How does a protein grip loops that mix greasy side chains with polar ones and exposed backbone? Hydrophobic groups need snug cover, while any polar group that gives up its water needs a new partner. That is the problem posed by this site on a pentapeptide repeat protein from Oscillatoriales, and the binder is a nanobody.

Target: MKANGSKKSFFINLKGADLTNANLAGINLGKADLEHAIFEGANLQDADFSQVRNLRVSQIKQAVNWQSARYHQSLQQELGIANY

Starting nanobody: QVQLVESGGGLVQAGGSLRLSCAASGATFRPIHMTWFRQAPGKEREFVAAVIWSNGSTTYLPSVKGRFTISRDNAKNTVYLQMSSLKPEDTAVYYCGGLAIDLSTGNLNFDYWGQGTQVTVSS

Predicted structure:
């Protein structure tokens, strides 16, 4: 994963963004707004979503390897996973 | 590699209009969140406008809101910046960039940049 040369991406608006089949392994999207973003088939291996906003269980479960990603504690409880 | 090519710049009188275009070369690029930046001589690169590709939602630098419109054409894989009511302080090289999926690898890449297109607004 390449680091973004600008920290501006940590607050990026990704509402409704189509991330279908994207390889997001190890990615950190900071405080990005992911409301209604589409994760079907996306690879979430070791991604860090602990600070993102408006992410829901239904979005996450459409992805692969989602169990290994980090989430905010309330979302972990909904997903039934330990925080890694 | 994905290459972004900006066009449409030029010299225009204050109060005038220009339409910038940014096209991706190759068929292996799926834009996610596309952005216009600008850089004037001696200044840092400045965010201008962005669009979320899937739904067309937009964000603007406050000083250009109401004067500039970002848009996209899914069929041509092209993002546009319609600039109106141009002011001398809008003079800069305008760059297109943003987040896209490289379809050959599946990777989301944050670092796609164009070469830029010069916009000069005379008073």
């Amino acid at each position: 994963m390449k680091a973004n040369g600008s920290k501006k991406s940590f607050f990026i608006n990704l509402k409704g963004a189509d991330l279908t089949n994207a390889n997001l392994a190890g990615i950190n999207l900071g405080k990005a707004d992911l409301e209604h973003a589409i994760f079907e088939g996306a690879n979430l291996q070791d991604a860090d979503f602990s600070q993102v906003r408006n992410l829901r269980v239904s979005q996450i479960k459409q992805a692969v390897n989602w169990q290994s990603a980090r989430y905010h504690q309330s979302l972990q409880q909904e997903l039934g996973i330990a925080n890694y | 590699q994905v290459q972004l090519v900006e066009s449409g710049g030029g010299l225009v009188q204050a109060g005038g209009s220009l339409r910038l275009s940014c096209a991706a070369s190759g068929a292996t690029f799926r834009p996610i969140h596309m952005t216009w930046f600008r850089q004037a001589p001696g200044k840092e690169r400045e965010f201008v406008a962005a669009v979320i590709w899937s739904n067309g939602s937009t964000t603007y630098l406050p000083s250009v809101k109401g004067r500039f419109t970002i848009s996209r054409d899914n069929a041509k894989n092209t993002v546009y910046l319609q600039m109106s009511s141009l002011k001398p302080e809008d003079t800069a090289v305008y760059y297109c960039g943003g987040l896209a999926i490289d379809l050959s690898t599946g990777n989301l890449n944050f670092d796609y940049w164009g070469q830029g297109t010069q916009v000069t607004v005379s008073s």

Every structure and outcome here is computed rather than measured, each effect coming from a comparison of predicted interfaces. Residues are numbered sequentially along each chain, without an antibody numbering scheme. Changes are always in the binder, and each candidate is built on and compared with the best design so far.

Problem: Candidate 1 has leucine in place of Ile52, which lies in CDR2 against the target's Asn13, Leu14, Lys15 and Ala17, and serine in place of Phe110, which covers target Ile27 and Leu29 from CDR3. How well does it bind?

Solution: Probably less well, according to the prediction, so the start stays. No reliable bound arrangement emerges. Lost hydrophobic cover at 110 or a poorer shape at 52 could be responsible.

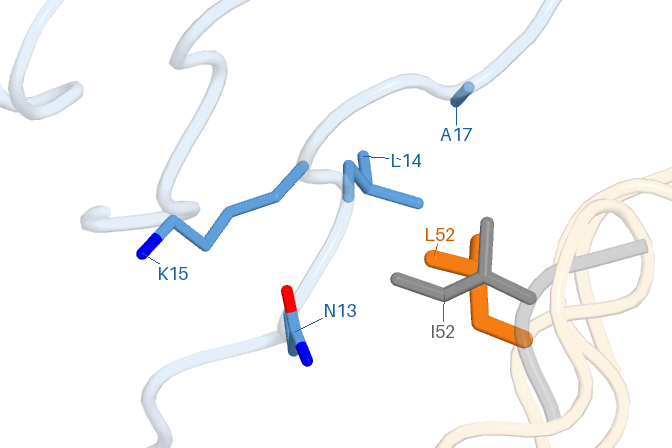
Leucine in place of Ile52, with the old side chain gray, the new one orange, and target Asn13, Leu14, Lys15 and Ala17 blue. Here and below, any dashes link polar atoms that lie close in one sampled model; the text goes by what most predictions agree on, which may be fewer bonds.

Problem: Candidate 2 has threonine in place of Ile52, beside the same target stretch, and arginine in place of CDR3's Gly106, whose backbone hydrogen-bonds to that of target Asn23. Is binding up, down or flat?

Solution: Predicted binding is up, and both changes carry forward. Thr52 trades packing for a hydrogen bond to the target's Asn13 backbone, while Arg106 keeps glycine's bond. The binder's Ser54 also takes over from its Asn55 in bonding to the target's Lys15 backbone. A small hydroxyl plausibly suits this polar edge, though either change could deserve the credit.

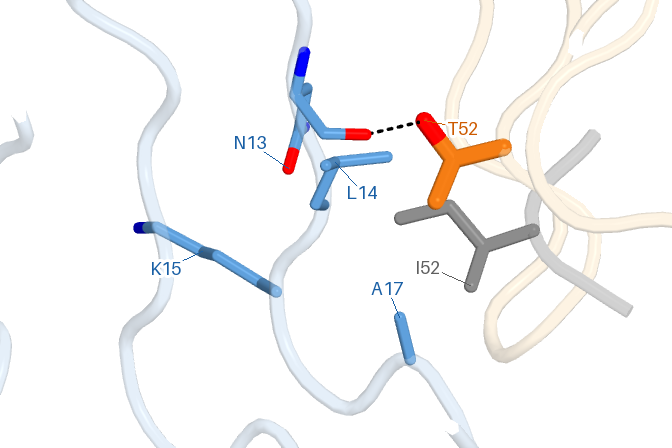
Threonine in place of Ile52, beside target Asn13, Leu14, Lys15 and Ala17.

Problem: Candidate 3 has histidine in place of CDR1's Ile32, which rests on target Leu19, and arginine in place of Ser54, which bonds to the Lys15 backbone and touches Gly16. Does it bind more or less avidly?

Solution: Far less avidly, the prediction suggests, and both changes are dropped. The complex cannot be placed with confidence. Histidine may be too polar for the leucine, or arginine too long for serine's niche.

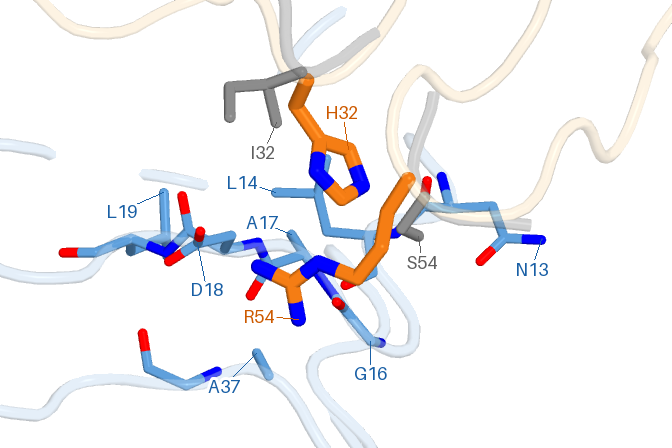
Histidine in place of Ile32 and arginine in place of Ser54, laid onto the earlier pose near target Gly16, Asp18 and Leu19.

Problem: Candidate 4 has isoleucine in place of Thr52, the partner of the target's Asn13 backbone, and proline in place of Phe110, which now only grazes target Ala3 and Asn4. How does recognition change?

Solution: Predicted recognition worsens, so neither stays. Ile52 recovers its old packing, but the backbone bonds from 52 and Ser54 disappear, and Pro110 just brushes target Ile27. The missing bonds may be the cost, or proline may distort CDR3.

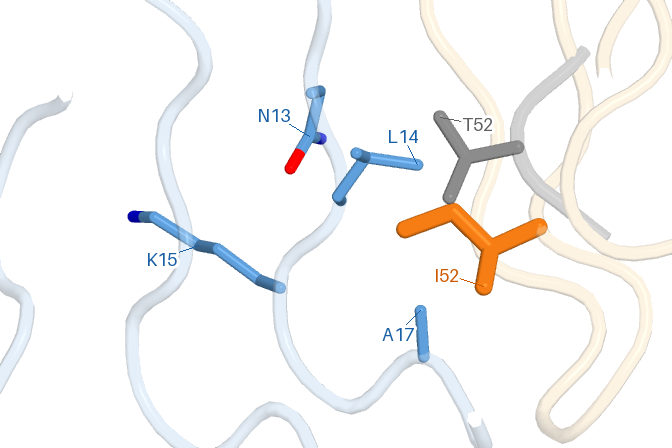
Isoleucine in place of Thr52, beside target Asn13, Leu14, Lys15 and Ala17.

Problem: Candidate 5 has tryptophan in place of CDR2's Ser57, which hydrogen-bonds to target Asn13, and alanine in place of CDR3's Tyr112, which has no steady partner. Can we adopt it without losing binding?

Solution: No, binding is predicted to drop, and we pass. The binder shifts, Trp57 only skims Asn13, and Ala112 remains uninvolved. A bulky ring seems a poor substitute for serine's hydroxyl, although alanine may contribute.

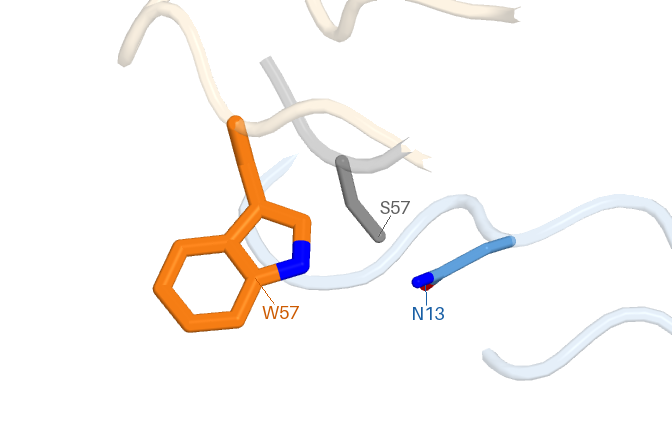
Tryptophan in place of Ser57, next to target Asn13.

Problem: Candidate 6 has tryptophan in place of CDR1's His33, which sits against target Ile12 and Leu14, and alanine in place of CDR3's Asp111, which has no regular contact. Does this weaken the hold?

Solution: No, the predicted hold becomes firmer, and both changes carry forward. Trp33 spreads across target Phe10, Ile12, Asn13 and Leu14, while Ala111 finds no partner. As the pose shifts, the binder's Leu99 reaches target Leu29 and its Leu108 gains a backbone bond with Asn23, though its Arg30 loses a salt bridge to Asp18. The larger ring plausibly covers the greasy patch better, but removing Asp111's charge could also help.

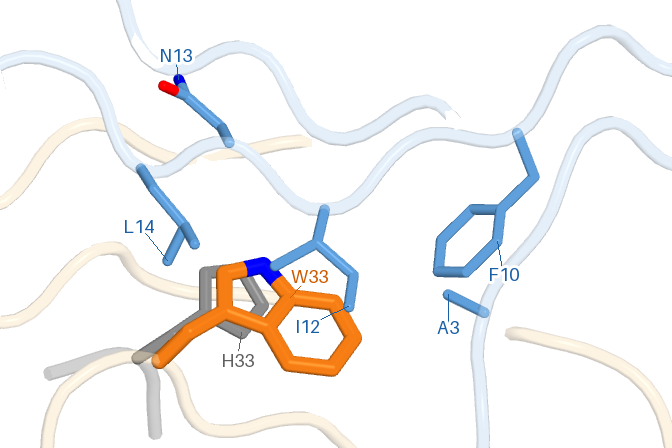
Tryptophan in place of His33, near target Phe10, Ile12, Asn13 and Leu14.

Problem: Candidate 7 has threonine in place of CDR1's Arg30, which still bonds to the target's Asp18 backbone, and valine in place of Thr52, bonded to the Asn13 backbone. How well does it bind?

Solution: Probably much less well, by the prediction, so it is set aside. Thr30 makes no lasting contact, and Val52 leans on target Asn13 and Ala17 without bonding. The binder's Ser54 and Ser57 lose their hydrogen bonds too, though Thr59 gains one to Asn13. Valine has threonine's shape without the hydroxyl, which suggests that group matters, but losing arginine's reach confounds the comparison.

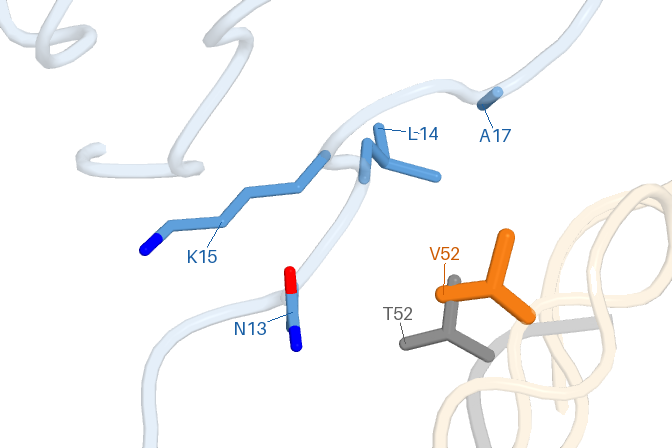
Valine in place of Thr52, beside target Asn13, Leu14, Lys15 and Ala17.

Problem: Candidate 8 has only isoleucine in place of Arg106, which pairs backbone to backbone with target Asn23. Up, down or flat?

Solution: Sharply down in the prediction, so arginine stays. Ile106 keeps the bond and even adds packing against Asn23, so the contacts do not explain the loss. Perhaps a branched hydrophobic residue strains this bend of CDR3.

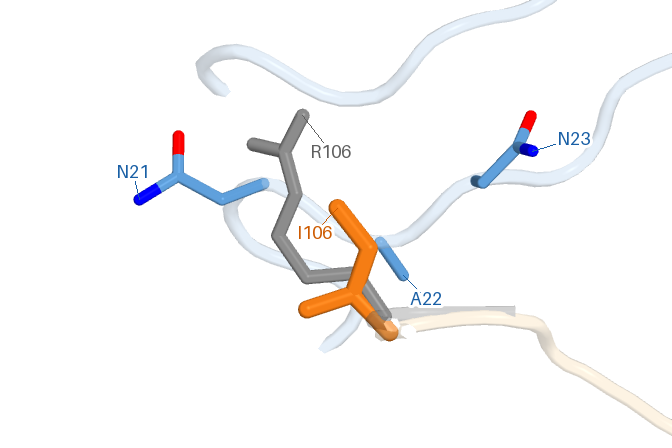
Isoleucine in place of Arg106, near target Asn21, Ala22 and Asn23.

Problem: Candidate 9 has phenylalanine in place of Ser54, bonded to the target's Lys15 backbone, and leucine in place of Gly97, which begins CDR3 and has no steady partner. Is binding more or less avid?

Solution: Less avid, as modelled, and neither is kept. Phe54 lies on target Gly16 without the hydrogen bond. Leu97 reaches target Phe10, but the binder's Phe47 loses that residue and its Trp33 loses Leu14. The added bulk may displace useful contacts.

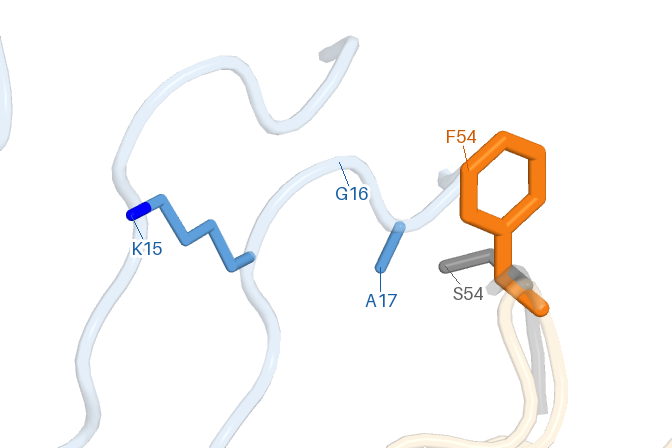
Phenylalanine in place of Ser54, beside target Lys15, Gly16 and Ala17.

Problem: Candidate 10 has only proline in place of Tyr112, which ends CDR3 without a lasting target contact. How does recognition change?

Solution: Predicted recognition improves, and proline carries forward. Pro112 has no steady partner either, so contacts offer no explanation. Its ring restricts the backbone and might help hold the loop in a useful shape.

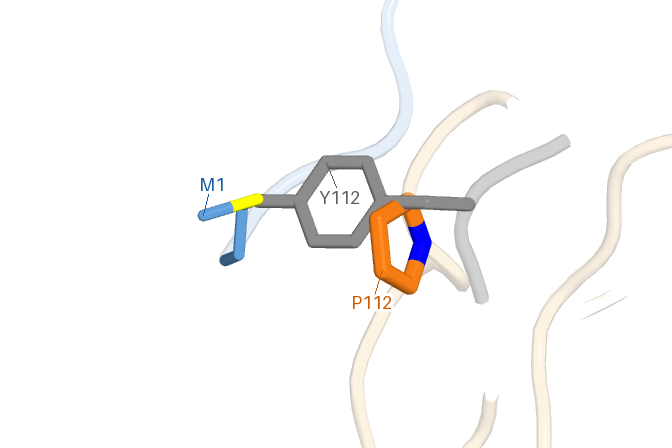
Proline in place of Tyr112, with target Met1.

Problem: Candidate 11 has arginine in place of both Ser54, the partner of the target's Lys15 backbone, and CDR3's Leu99, which nestles against target Leu14 and Leu29. Is it safe to adopt?

Solution: No, predicted binding falls steeply, and it is discarded. The binder finds no dependable position. Burying a charge between leucines should be costly, but Arg54 also featured in candidate 3 and may share the blame.

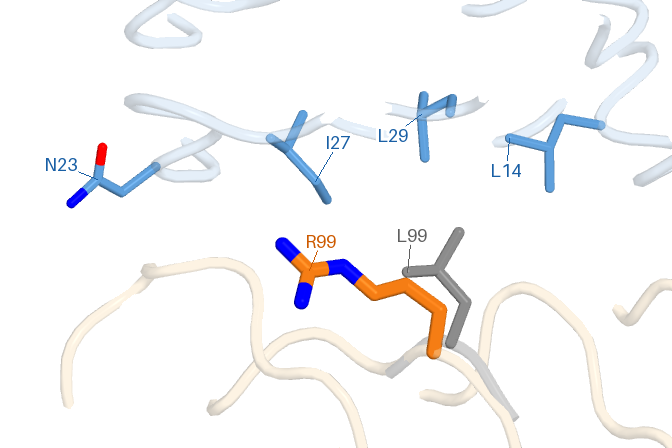
Arginine in place of Leu99, laid onto the earlier pose near target Leu14, Asn23, Ile27 and Leu29.

Problem: Candidate 12 has threonine in place of CDR2's Asn55, which grazes target Lys15, and tryptophan in place of CDR3's Leu108, which covers target Leu24 and Ile27 and bonds to the Asn23 backbone. Is the hold reduced?

Solution: Yes, the predicted hold weakens, so neither stays. Thr55 remains marginal. Trp108 keeps leucine's contacts and adds target Lys2, Ala3 and the Ala25 backbone, but the pose moves, and the binder's Ser54, Leu99 and Phe110 each lose a contact. The big ring may gain locally while unseating other residues.

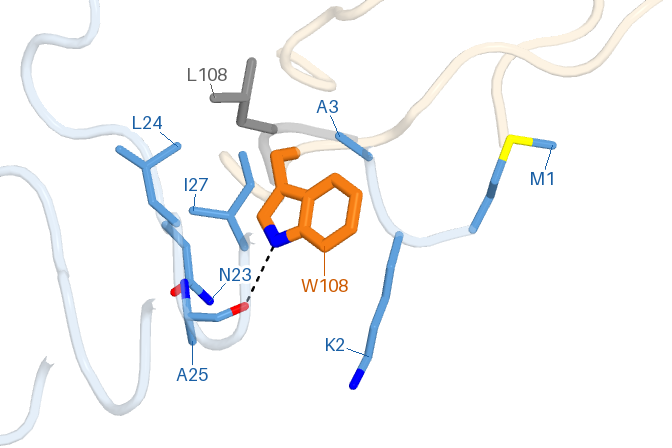
Tryptophan in place of Leu108, near target Lys2, Ala3, Asn23, Leu24, Ala25 and Ile27.

Problem: Candidate 13 has valine in place of CDR3's Ile101, which touches target Ala22, and arginine in place of Phe110, now against target Ile12 and Leu29. How well does it bind?

Solution: Probably less well, the prediction says, and both are dropped. Val101 still meets Ala22, while Arg110 bonds to the target's Asn28 backbone. In the shifted pose the binder's Arg30 regains its salt bridge, but Leu99 leaves target Leu29. The polar gains apparently fail to repay the lost hydrophobic cover.

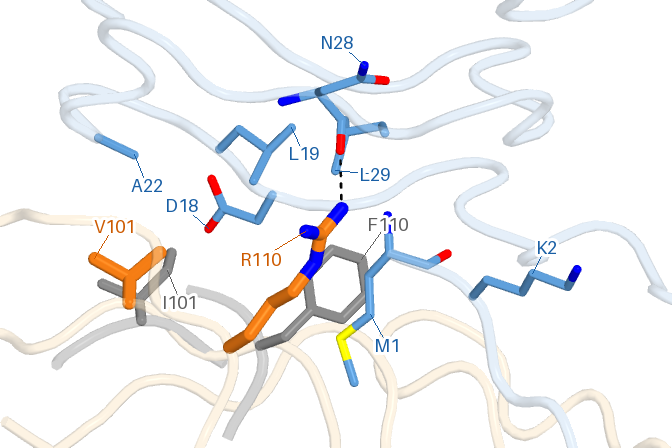
Arginine in place of Phe110 and valine in place of Ile101, near target Leu19, Ala22, Asn28 and Leu29.

Problem: Candidate 14 has only arginine in place of Ser104, a CDR3 residue with no steady partner. Up, down or flat?

Solution: Essentially flat in the prediction, so serine stays. Arg104 makes no lasting contact either and presumably remains in water, where a charge costs little.

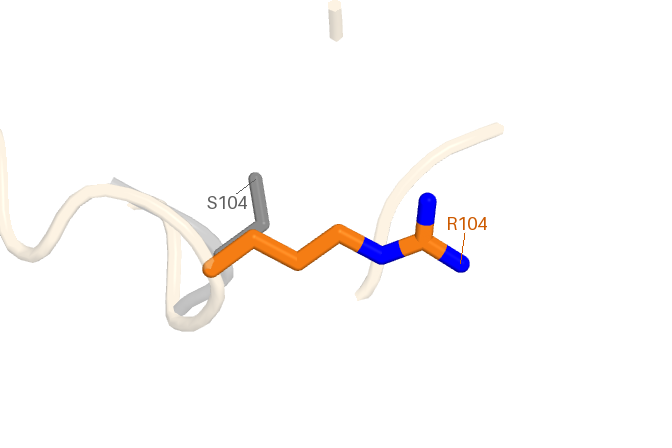
Arginine in place of Ser104, with no target residue close enough to draw.

Problem: Candidate 15 has valine in place of Trp33, which covers target Ile12 and Leu14, and glutamine in place of CDR3's Asn107, hydrogen-bonded to target Asn23. More or less avid?

Solution: Much less avid, as modelled, and it is set aside. Gln107 keeps the bond, but Val33 reaches only Leu14. The pose shifts, costing the binder's Ser54 its bond and Leu99 its contact with Leu29. Valine is probably too small for this patch, though the longer glutamine may contribute.

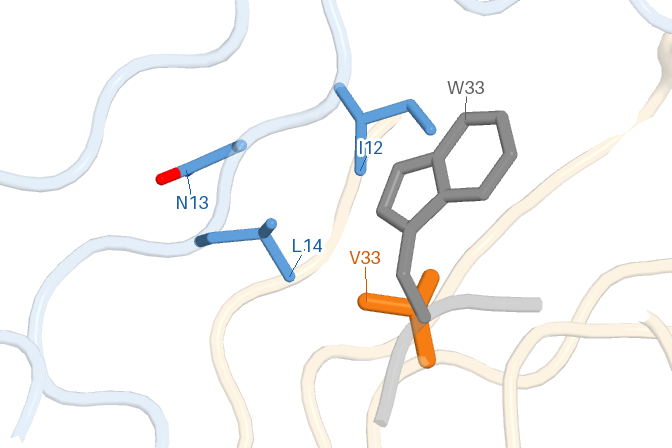
Valine in place of Trp33, near target Ile12, Asn13 and Leu14.

Problem: Candidate 16 has isoleucine in place of Thr52 and glycine in place of Arg106, residues bonded to the target's Asn13 and Asn23 backbones respectively. How does recognition change?

Solution: Predicted recognition worsens greatly, so neither is kept. Gly106 retains its bond and Ile52 packs as it originally did, but the pose shifts, and the binder's Arg30 and Ser54 lose their bonds to target backbone. This supports candidate 2's pair of changes without separating them.

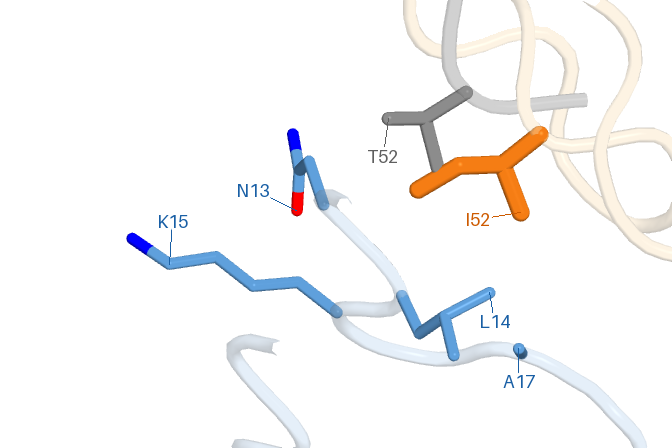
Isoleucine in place of Thr52, beside target Asn13, Leu14, Lys15 and Ala17.

The best design overall is candidate 10, carrying Trp33, Thr52, Arg106, Ala111 and Pro112. It is predicted to bind far better than the start, with a confidently modelled interface.

Final nanobody: QVQLVESGGGLVQAGGSLRLSCAASGATFRPIWMTWFRQAPGKEREFVAAVTWSNGSTTYLPSVKGRFTISRDNAKNTVYLQMSSLKPEDTAVYYCGGLAIDLSTRNLNFAPWGQGTQVTVSS

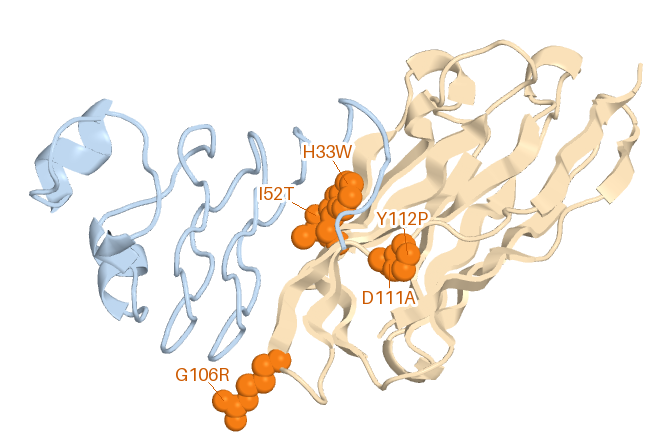
The whole final complex, with the target pale blue, the binder pale orange, and side chains that differ from the start as orange spheres.

What does this target want? The predictions favor hydrophobic cover for its greasy side chains: a broad aromatic at binder position 33 over Ile12 and Leu14, supported by Leu99 and Phe110, with Ile32 on target Leu19, Ile101 on Ala22, and Leu108 on Leu24 and Ile27.

For the target's exposed backbone, they favor small hydroxyl residues at binder positions 52 and 54 and the long reach of Arg30. Binder residues 106 to 108 hydrogen-bond to target Asn23, with arginine clearly preferred to isoleucine at 106. Proline at 112 helps without any steady contact.

The predictions discourage charge at 99 or 110, bulk at 54, 57 or 108, and a small residue at 33, though these lessons all come from paired changes. Above all, they warn against trusting extra contacts, since a side chain can touch more of the target while the design as a whole fares worse.